The target is a cobalamin B12-binding domain-containing protein from Actinomycetes.

Target sequence: MTTFRDSDLDRPGEAPGSAGRVLVAKIGLDGHDVGAKYVARLLRDSGFEVVYLGIRQRVEAVVRAAIDENVDIVGLSILSGSHVALVERVCALLAEEDDDPPPVVVGGVIPPEDHQALKELGVRAIFNAGTSPEQMVDVMRRLVIDPDAVAAGEP

Starting antibody Fv, with the heavy chain (HC) and light chain (LC) each numbered sequentially: VH: QVQLQQSGPRLVRPSQTLSLTCAISGDSVTSDRNSWSWIRQSPSRGLEWLGRTYYALQWINDYAVSVKSRITVNPDTSRNQFTLQLNSVTPEDTALYYCARFADSLVAFDIWGQGTLVTVSS VL: QSALTQPASVSGSPGQSITISCTGTSSGDGYLLLVSWYQQHPDKAPKVLLYEDDERASGVSSRFSGSKSGNTASLTISGLQAEDQADYHCSSLRSPGTVVFGGGTKLTVL

The two are predicted to dock like this:
């Protein structure tokens, strides 16, 4: 061990981005992105590498970025309306591209009646305004380790 | 240039409803990237965010826990304004009330109304 | 009581640098996220200075800078000027839909 860069190979502590790589995107036409920025900053502060695509992303672009960047988790910031169909499309395209696709999580303003539909699509976690930062980070860490985990989402 | 102009009564009796209006010029209450908040200020509590409304495919509201049972923030698209209603007021609700725009691009309140000092007393 | 702790007052002389701290609560969900800073002169509404921890708002002098380390954010004003005498407020998100403010700091320029 001679420098900080050399000591990363020994990994006595966590390096930035070592918790996993998460894509964060807001799909659809809505421009309200504070939720996506909140999640991206929280995850970066918690040791994740975040691929932040921003707002108004097409489903195809999200899927392409997730595959090209080899992300561990796909995080979608969504609002109510037709976004269940958009999430369905993301999940379908990921499955077409990868035999073992990264898990999809969803955050935003999501009516309780949509939670079951999202879970049936295979969404592994749903984050809303009641989700604590600690809870979100713990779920994301668990999903990097076990992509098939299903966390209790908040309604 | 964006401006917020407040109006409403400055004296409210205990147990009544405090109502204030914020008129928006230079932007729309249906903005696809900004949201509309009420914030109050008192010497003992400083600045206190109360709640917001915004349009994202539907109208969405978020309220501070401390006032959630008593507050409503309503948009009025025809007049391009939004209102605060705070029910069952007490003298502890005496404060300088501001409306403010939250700009998602900044994650900050970038435009503020002029403020309305509301006194709650008999 | 405010959710974020700021010193009640700070003072400095023209040309000096001063720093105002903003500390979240020590447990649970008390950490700082996406901190903003506001300047408020007497009888005026607050004006945003910094956002997203350290980005300056349009038209704000480079004398104002921000940083965040752990559970504490800092506003630094270098080259202090008389017109900097004002109240300064920090804010943080607690969730995508909620904002909390610090108690405010009165800066006196001596």
């Amino acid at each position: 061990m001679t420098t900080f860069r050399d000591s990363d190979l020994d990994r006595p502590g966590e390096a930035p981005g070592s918790a996993g790589r998460v894509l964060v995107a807001k799909i659809g036409l809505d421009g309200h992105d504070v939720g996506a920025k909140y999640v991206a900053r929280l995850l970066r502060d918690s040791g994740f590498e975040v691929v932040y695509l921003g707002i108004r992303q097409r489903v195809e672009a999200v899927v392409r970025a997730a595959i090209d960047e080899n992300v561990d988790i796909v995080g979608l910031s969504i609002l109510s309306g037709s976004h269940v169909a958009l999430v369905e499309r993301v999940c379908a395209l990921l499955a077409e591209e990868d035999d073992d696709p990264p898990p999809v999580v969803v955050g935003g303003v999501i009516p309780p009646e949509d939670h079951q539909a999202l879970k049936e699509l295979g969404v592994r976690a749903i984050f809303n305004a009641g989700t604590s930062p600690e809870q979100m980070v713990d779920v994301m860490r668990r999903l990097v380790i076990d992509p098939d985990a299903v966390a209790a989402g908040e309604p | 240039q964006v401006q917020l102009q407040q109006s409403g009564p400055r004296l409210v009796r205990p147990s009544q409803t405090l109502s204030l209006t914020c008129a928006i010029s230079g932007d729309s209450v249906t903005s696809d990237r900004n949201s509309w908040s009420w914030i109050r200020q008192s010497p003992s509590r400083g600045l206190e965010w109360l709640g917001r409304t915004y349009y994202a495919l539907q109208w969405i509201n978020d309220y501070a826990v401390s006032v959630k049972s008593r507050i409503t923030v309503n948009p009025d698209t025809s007049r391009n304004q939004f209102t605060l209603q705070l029910n069952s007021v007490t003298p502890e609700d005496t404060a300088l009330y501001y409306c403010a725009r939250f700009a998602d691009s900044l994650v900050a309140f970038d435009i503020w109304g002029q403020g309305t000092l509301v006194t709650v007393s008999s | 009581q405010s959710a974020l702790t700021q010193p009640a007052s700070v003072s400095g002389s023209p040309g000096q640098s001063i720093t105002i701290s903003c500390t979240g609560t020590s447990s649970g969900d008390g950490y700082l996220l996406l901190v903003s800073w506001y300047q408020q002169h007497p009888d005026k509404a607050p004006k945003v200075l910094l956002y997203e921890d350290d980005e300056r708002a349009s038209g704000v002098s480079s004398r104002f800078s921000g940083s965040k380390s752990g559970n504490t954010a800092s506003l630094t004003i270098s080259g202090l000027q008389a017109e900097d005498q004002a109240d300064y407020h920090c804010s943080s998100l607690r969730s995508p839909g909620t904002v909390v403010f610090g108690g405010g700091t009165k800066l006196t320029v001596l």

All structures and effects described here come from computation rather than experiment.

In trial 1, the binder bearing HC Y54→D and LC D53→Y is predicted to engage the target far less tightly than its parent, the starting design. In the parent, HC Y54 rests against target H32 and LC D53 forms a salt bridge with target R41. The variant cannot be placed reliably on the target. Losing the ring, the charge pair or both could be responsible, and neither mutation is kept.

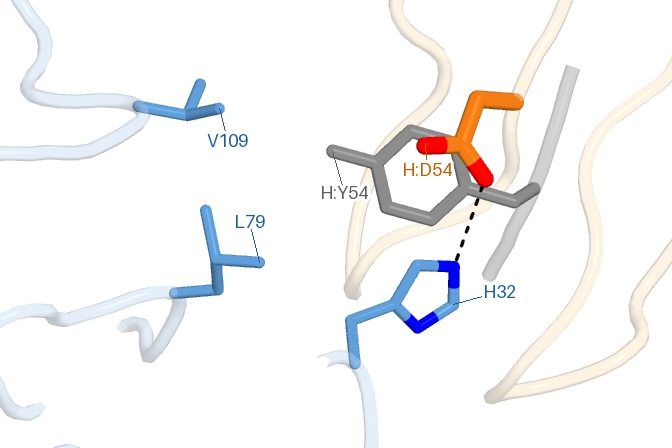
HC Y54→D near target H32, L79 and V109, with the old side chain gray, the new one orange and target residues blue. In every panel, a dashed line is a polar contact in that particular model; the text counts only contacts that most of the models share.

Trial 2, HC Y55→F with LC D53→I, probably makes no real difference to predicted affinity, so the parent stays. HC Y55 only grazes target D30 and H32, while the phenylalanine's backbone hydrogen-bonds to H32. The LC isoleucine gives up the salt bridge to target R41 and hardly reaches it. Either that bridge is dispensable or other changes offset its loss.

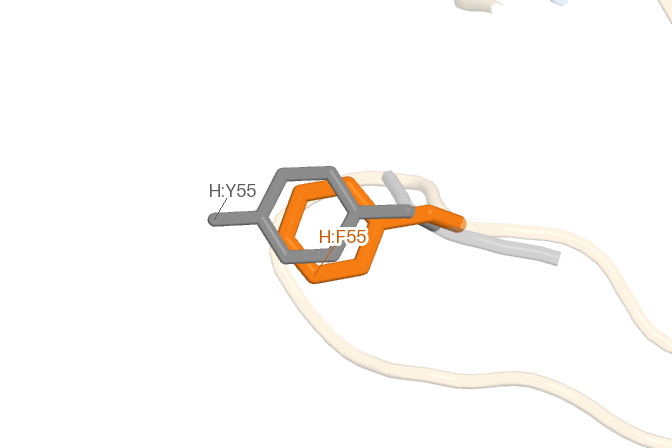
HC Y55→F, with no target residue near enough to be drawn.

In trial 3, the LC L33→V variant is predicted to bind more strongly than the parent and replaces it. Leucine lies against target Y38, R41 and L42, and valine keeps Y38 and R41. Nearby, LC Y31 gains contact with target E134. Valine branches close to the backbone and has fewer conformations than leucine, which may suit this helical surface better.

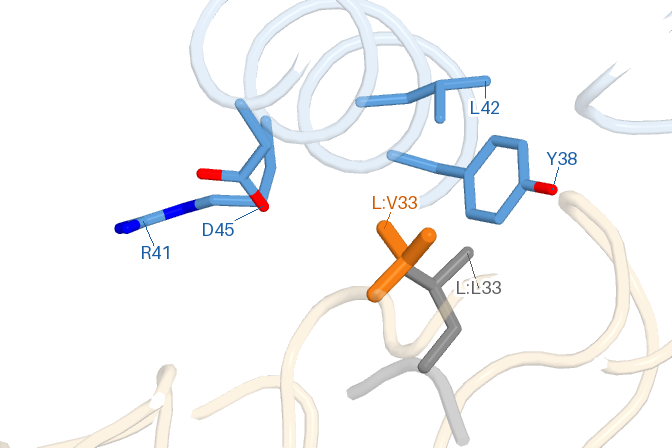
LC L33→V beside target Y38, R41, L42 and D45.

Trial 4 sets LC Y31→I against the parent, and its modelled binding is judged better, so it is carried forward. Tyrosine covers target L42, P133 and E134, whereas isoleucine just brushes L42 and P133. The backbone of LC R94 gains a hydrogen bond to target Y38. Reduced contact does not obviously explain a gain, though a smaller nonpolar side chain may let the loop settle more comfortably.

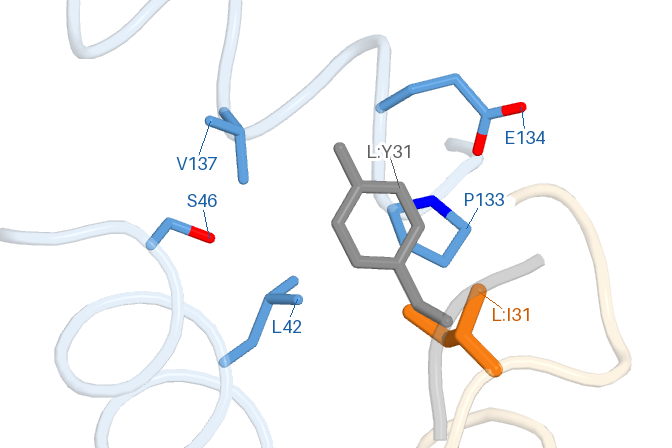
LC Y31→I with target L42, P133, E134 and their neighbours.

Trial 5 compares HC A56→I plus LC G28→Y with the parent, and the predicted advantage goes to the parent by a wide margin. HC A56 sits at the edge of target D30, H32 and L79, and LC G28 skims target P133 and E134. No dependable binding arrangement emerges for the variant. Both mutations add bulk close to the target, so crowding at either site is plausible.

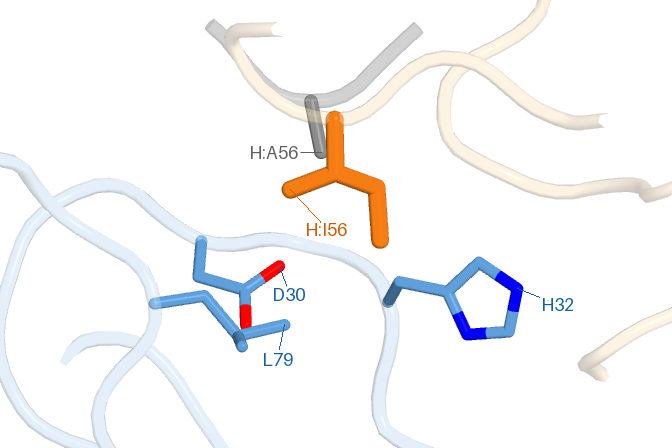
HC A56→I near target D30, H32 and L79.

For trial 6, the mutations are LC L32→H and LC R94→V, and the computed call is weakened binding, so both are dropped. LC L32 has a glancing contact with target D45, while histidine makes no lasting contact. The backbone hydrogen bond from LC position 94 to target Y38 survives the change to valine. These small differences do not explain the loss or show which mutation causes it.

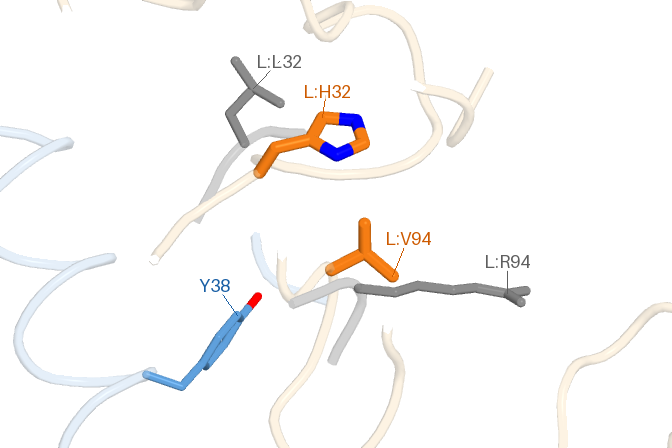
LC R94→V and LC L32→H, shown with target Y38.

In trial 7, the binder bearing HC A56→I and LC G28→R is expected to hold the target much less tightly than the parent, which is retained. The original residues lie lightly against the target around H32 and P133 respectively, and the variant again yields no trustworthy model. HC A56→I is shared with trial 5 and is a natural suspect. However, both trials also remove LC G28, whose small size or flexible backbone may matter just as much.

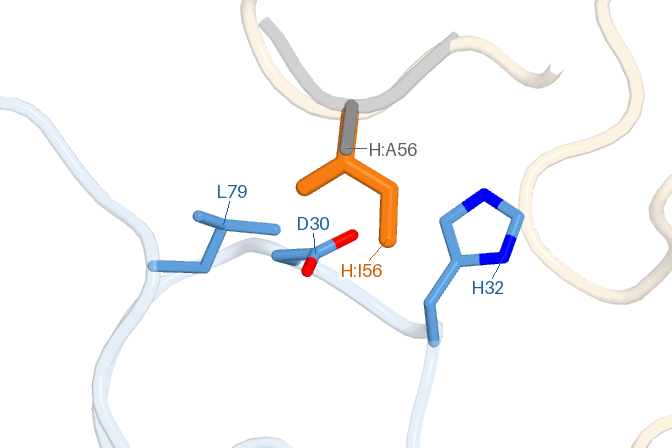
HC A56→I near target D30, H32 and L79, with the variant laid onto the parent's pose.

Trial 8, HC F102→L with LC P96→A, reads as a gain in predicted affinity, and the variant becomes the parent. HC F102 presses on target V34, which leucine only just reaches. LC P96 lies against target G35 and Y38, where alanine has no persistent contact. Elsewhere, HC R33 gains a salt bridge to target D33 and a hydrogen bond to the backbone of target G31, although it also nears the positive target K37. The smaller side chains may let the binder shift into these interactions, but neither mutation can be credited alone.

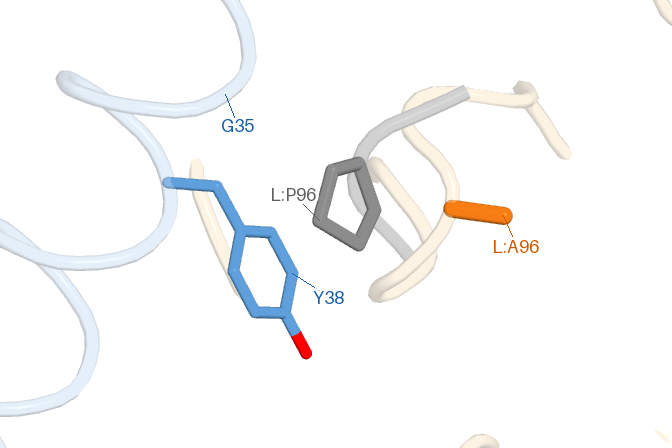
LC P96→A next to target G35 and Y38.

In trial 9, the LC V33→G variant is predicted to be a far weaker binder than the parent and is discarded. Valine rests on target Y38 and R41, while glycine retains only a trace of contact with Y38. LC D54 gains a salt bridge to target R41, but backbone hydrogen bonds from HC S31 to target H32 and from LC G28 to target E134 disappear. The valine side chain seems to help position the wider interface.

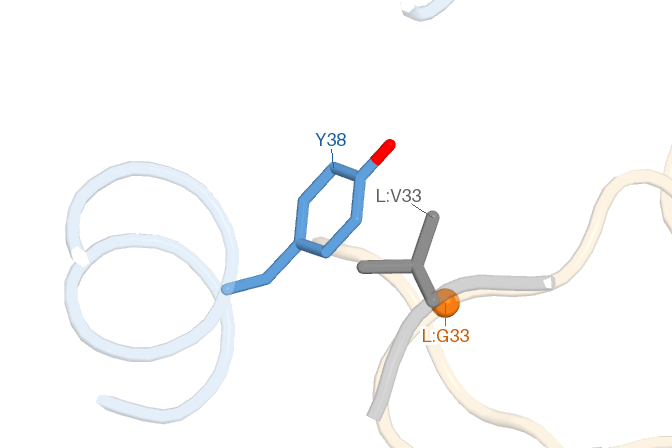
LC V33→G near target Y38, with the parent laid onto the variant's pose.

Trial 10 weighs LC V33→A against the parent, and its computed binding is judged far worse, so valine stays. Alanine still meets target Y38 but falls short of target R41. Across the interface, HC R33 loses its hold on target G31 and D33. A methyl group is apparently too little to fill this site.

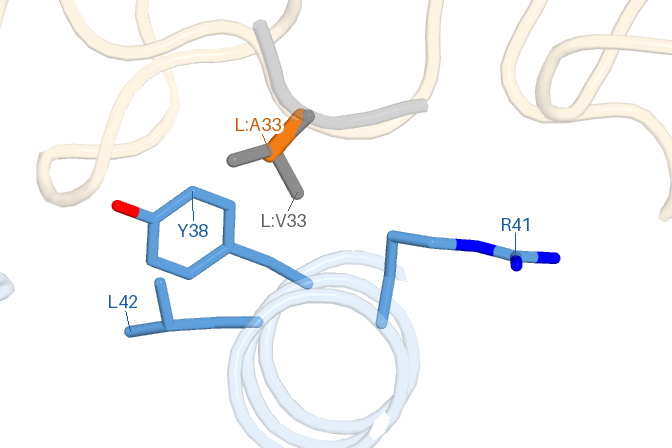
LC V33→A with target Y38, R41 and L42.

Trial 11 matches LC G28→D plus LC L34→G against the parent, and the prediction heavily favors keeping the parent. There, the backbone of LC G28 hydrogen-bonds to target E134, and LC L34 lies along target K37 and R41. The variant's position on the target is too uncertain to read contacts from. Aspartate could repel E134, and glycine removes a nonpolar surface suited to the long stems of lysine and arginine. The effects cannot be separated here.

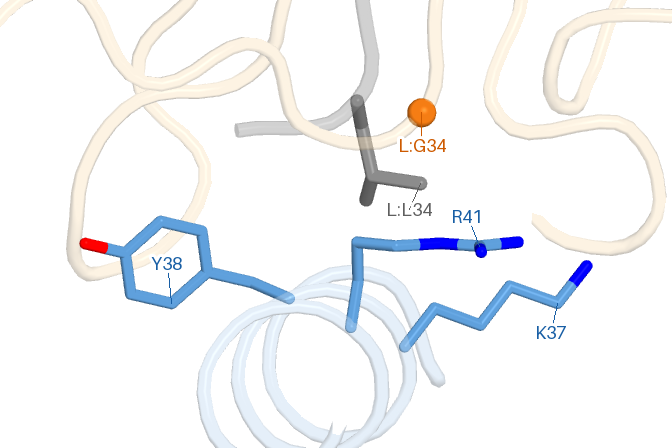
LC L34→G beside target K37, Y38 and R41.

For trial 12, the mutation is LC S95→A, and modelled binding is about unchanged, leaving the parent in place. Serine contacts target Y38 and P133, and alanine keeps only Y38. Neither the hydroxyl nor this residue's contact with P133 appears to contribute much.

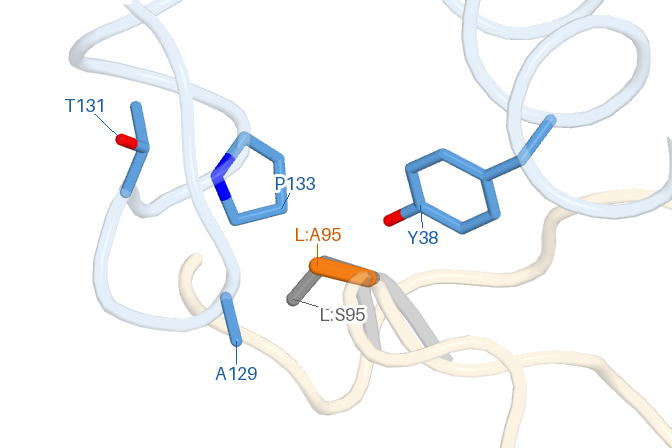
LC S95→A near target Y38, A129, T131 and P133.

In trial 13, the binder bearing LC S95→V is predicted to engage the target about as tightly as the parent, and it is not adopted. Valine preserves the serine's contacts with target Y38 and P133 and also reaches target A129. Together with the alanine result, this suggests a position that tolerates different small side chains without rewarding extra contact.

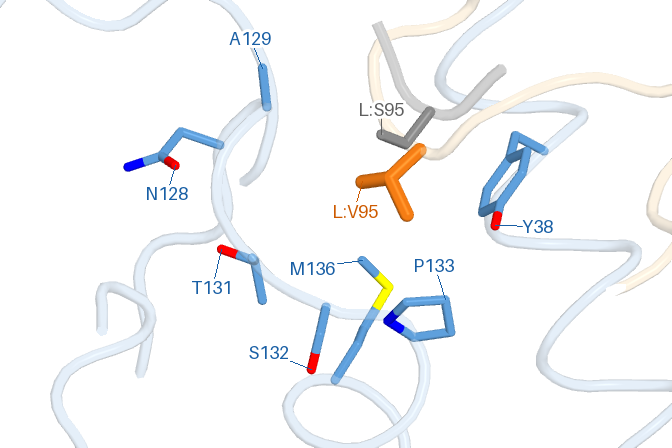
LC S95→V with target Y38, A129, P133 and surrounding residues.

Trial 14, HC D104→K, reads as a loss in predicted affinity, so aspartate remains. Although close to the like charge of target D33, the aspartate hydrogen-bonds to that residue's backbone and sits against target V34. Lysine retains only the backbone hydrogen bond to target K37. HC S31, D32 and R33 also lose hydrogen bonds to the target loop at G31 and H32. A short hydrogen-bond acceptor seems to be worth more here than a charge opposite to that of target D33.

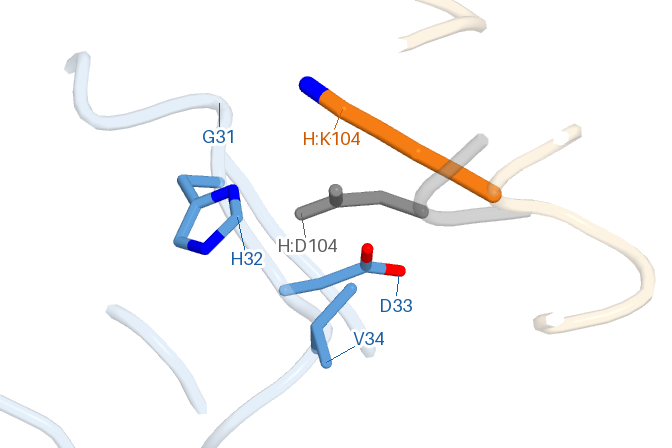
HC D104→K beside target G31, H32, D33 and V34.

In trial 15, the LC V33→I variant is expected to be about as good a binder as the parent, which is kept. Isoleucine maintains the contacts with target Y38 and R41 and adds target L42. The earlier leucine touches those same residues yet ranks below valine, so contacts alone do not explain the order. Branching next to the backbone, shared by valine and isoleucine, may be the useful feature.

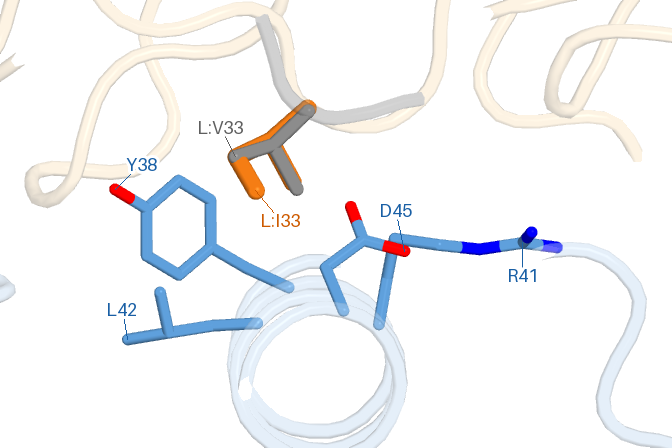
LC V33→I with target Y38, R41, L42 and D45.

The best design overall comes from trial 8. It carries HC F102→L, LC Y31→I, LC L33→V and LC P96→A, has a confidently modelled interface, and is predicted to bind far better than the starting design.

Final sequence: VH: QVQLQQSGPRLVRPSQTLSLTCAISGDSVTSDRNSWSWIRQSPSRGLEWLGRTYYALQWINDYAVSVKSRITVNPDTSRNQFTLQLNSVTPEDTALYYCARLADSLVAFDIWGQGTLVTVSS VL: QSALTQPASVSGSPGQSITISCTGTSSGDGILVLVSWYQQHPDKAPKVLLYEDDERASGVSSRFSGSKSGNTASLTISGLQAEDQADYHCSSLRSAGTVVFGGGTKLTVL

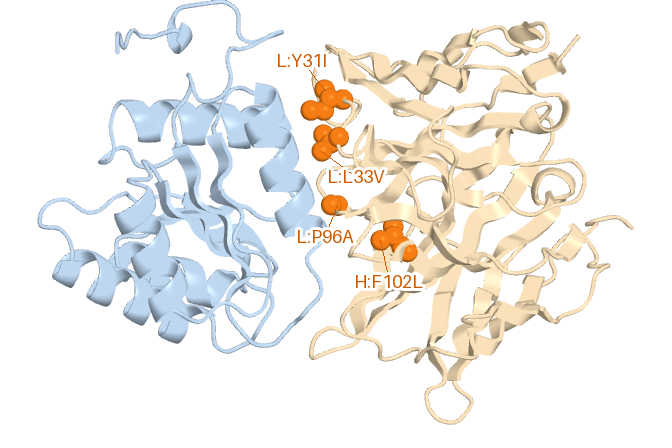
The whole final complex, with the target pale blue, the binder pale orange and the side chains that differ from the start as orange spheres.

The predictions favor a binder that combines nonpolar packing on the target helix bearing K37, Y38 and R41 with polar contacts to the target loop from G31 to D33. On the helix, the clearest preference is for valine or isoleucine at LC 33. Leucine does less well there, and alanine or glycine is far worse. LC L34 and L93 extend this packing, while LC E52, D53 and K68 pair with target K37, R41 and D45 respectively, though none of these binder residues is tested alone. Near target P133, isoleucine is favored over tyrosine at LC 31, and LC 95 accepts serine, alanine or valine.

At the loop, the models prefer aspartate to lysine at HC 104, where it bonds to the target backbone. HC S31, Y54, Y55 and A56 gather around target H32, while HC D32 and R33 form salt bridges with target R56 and D33 respectively. Leucine at HC 102 and alanine at LC 96 are favored as a pair.

The other things to avoid are known only as combinations: added bulk at both HC 56 and LC 28, LC G28→D with LC L34→G, HC Y54→D with LC D53→Y and, less severely, LC L32→H with LC R94→V. Extra contact alone is a poor guide to predicted binding on this surface, where side-chain shape and backbone hydrogen bonds appear to matter more.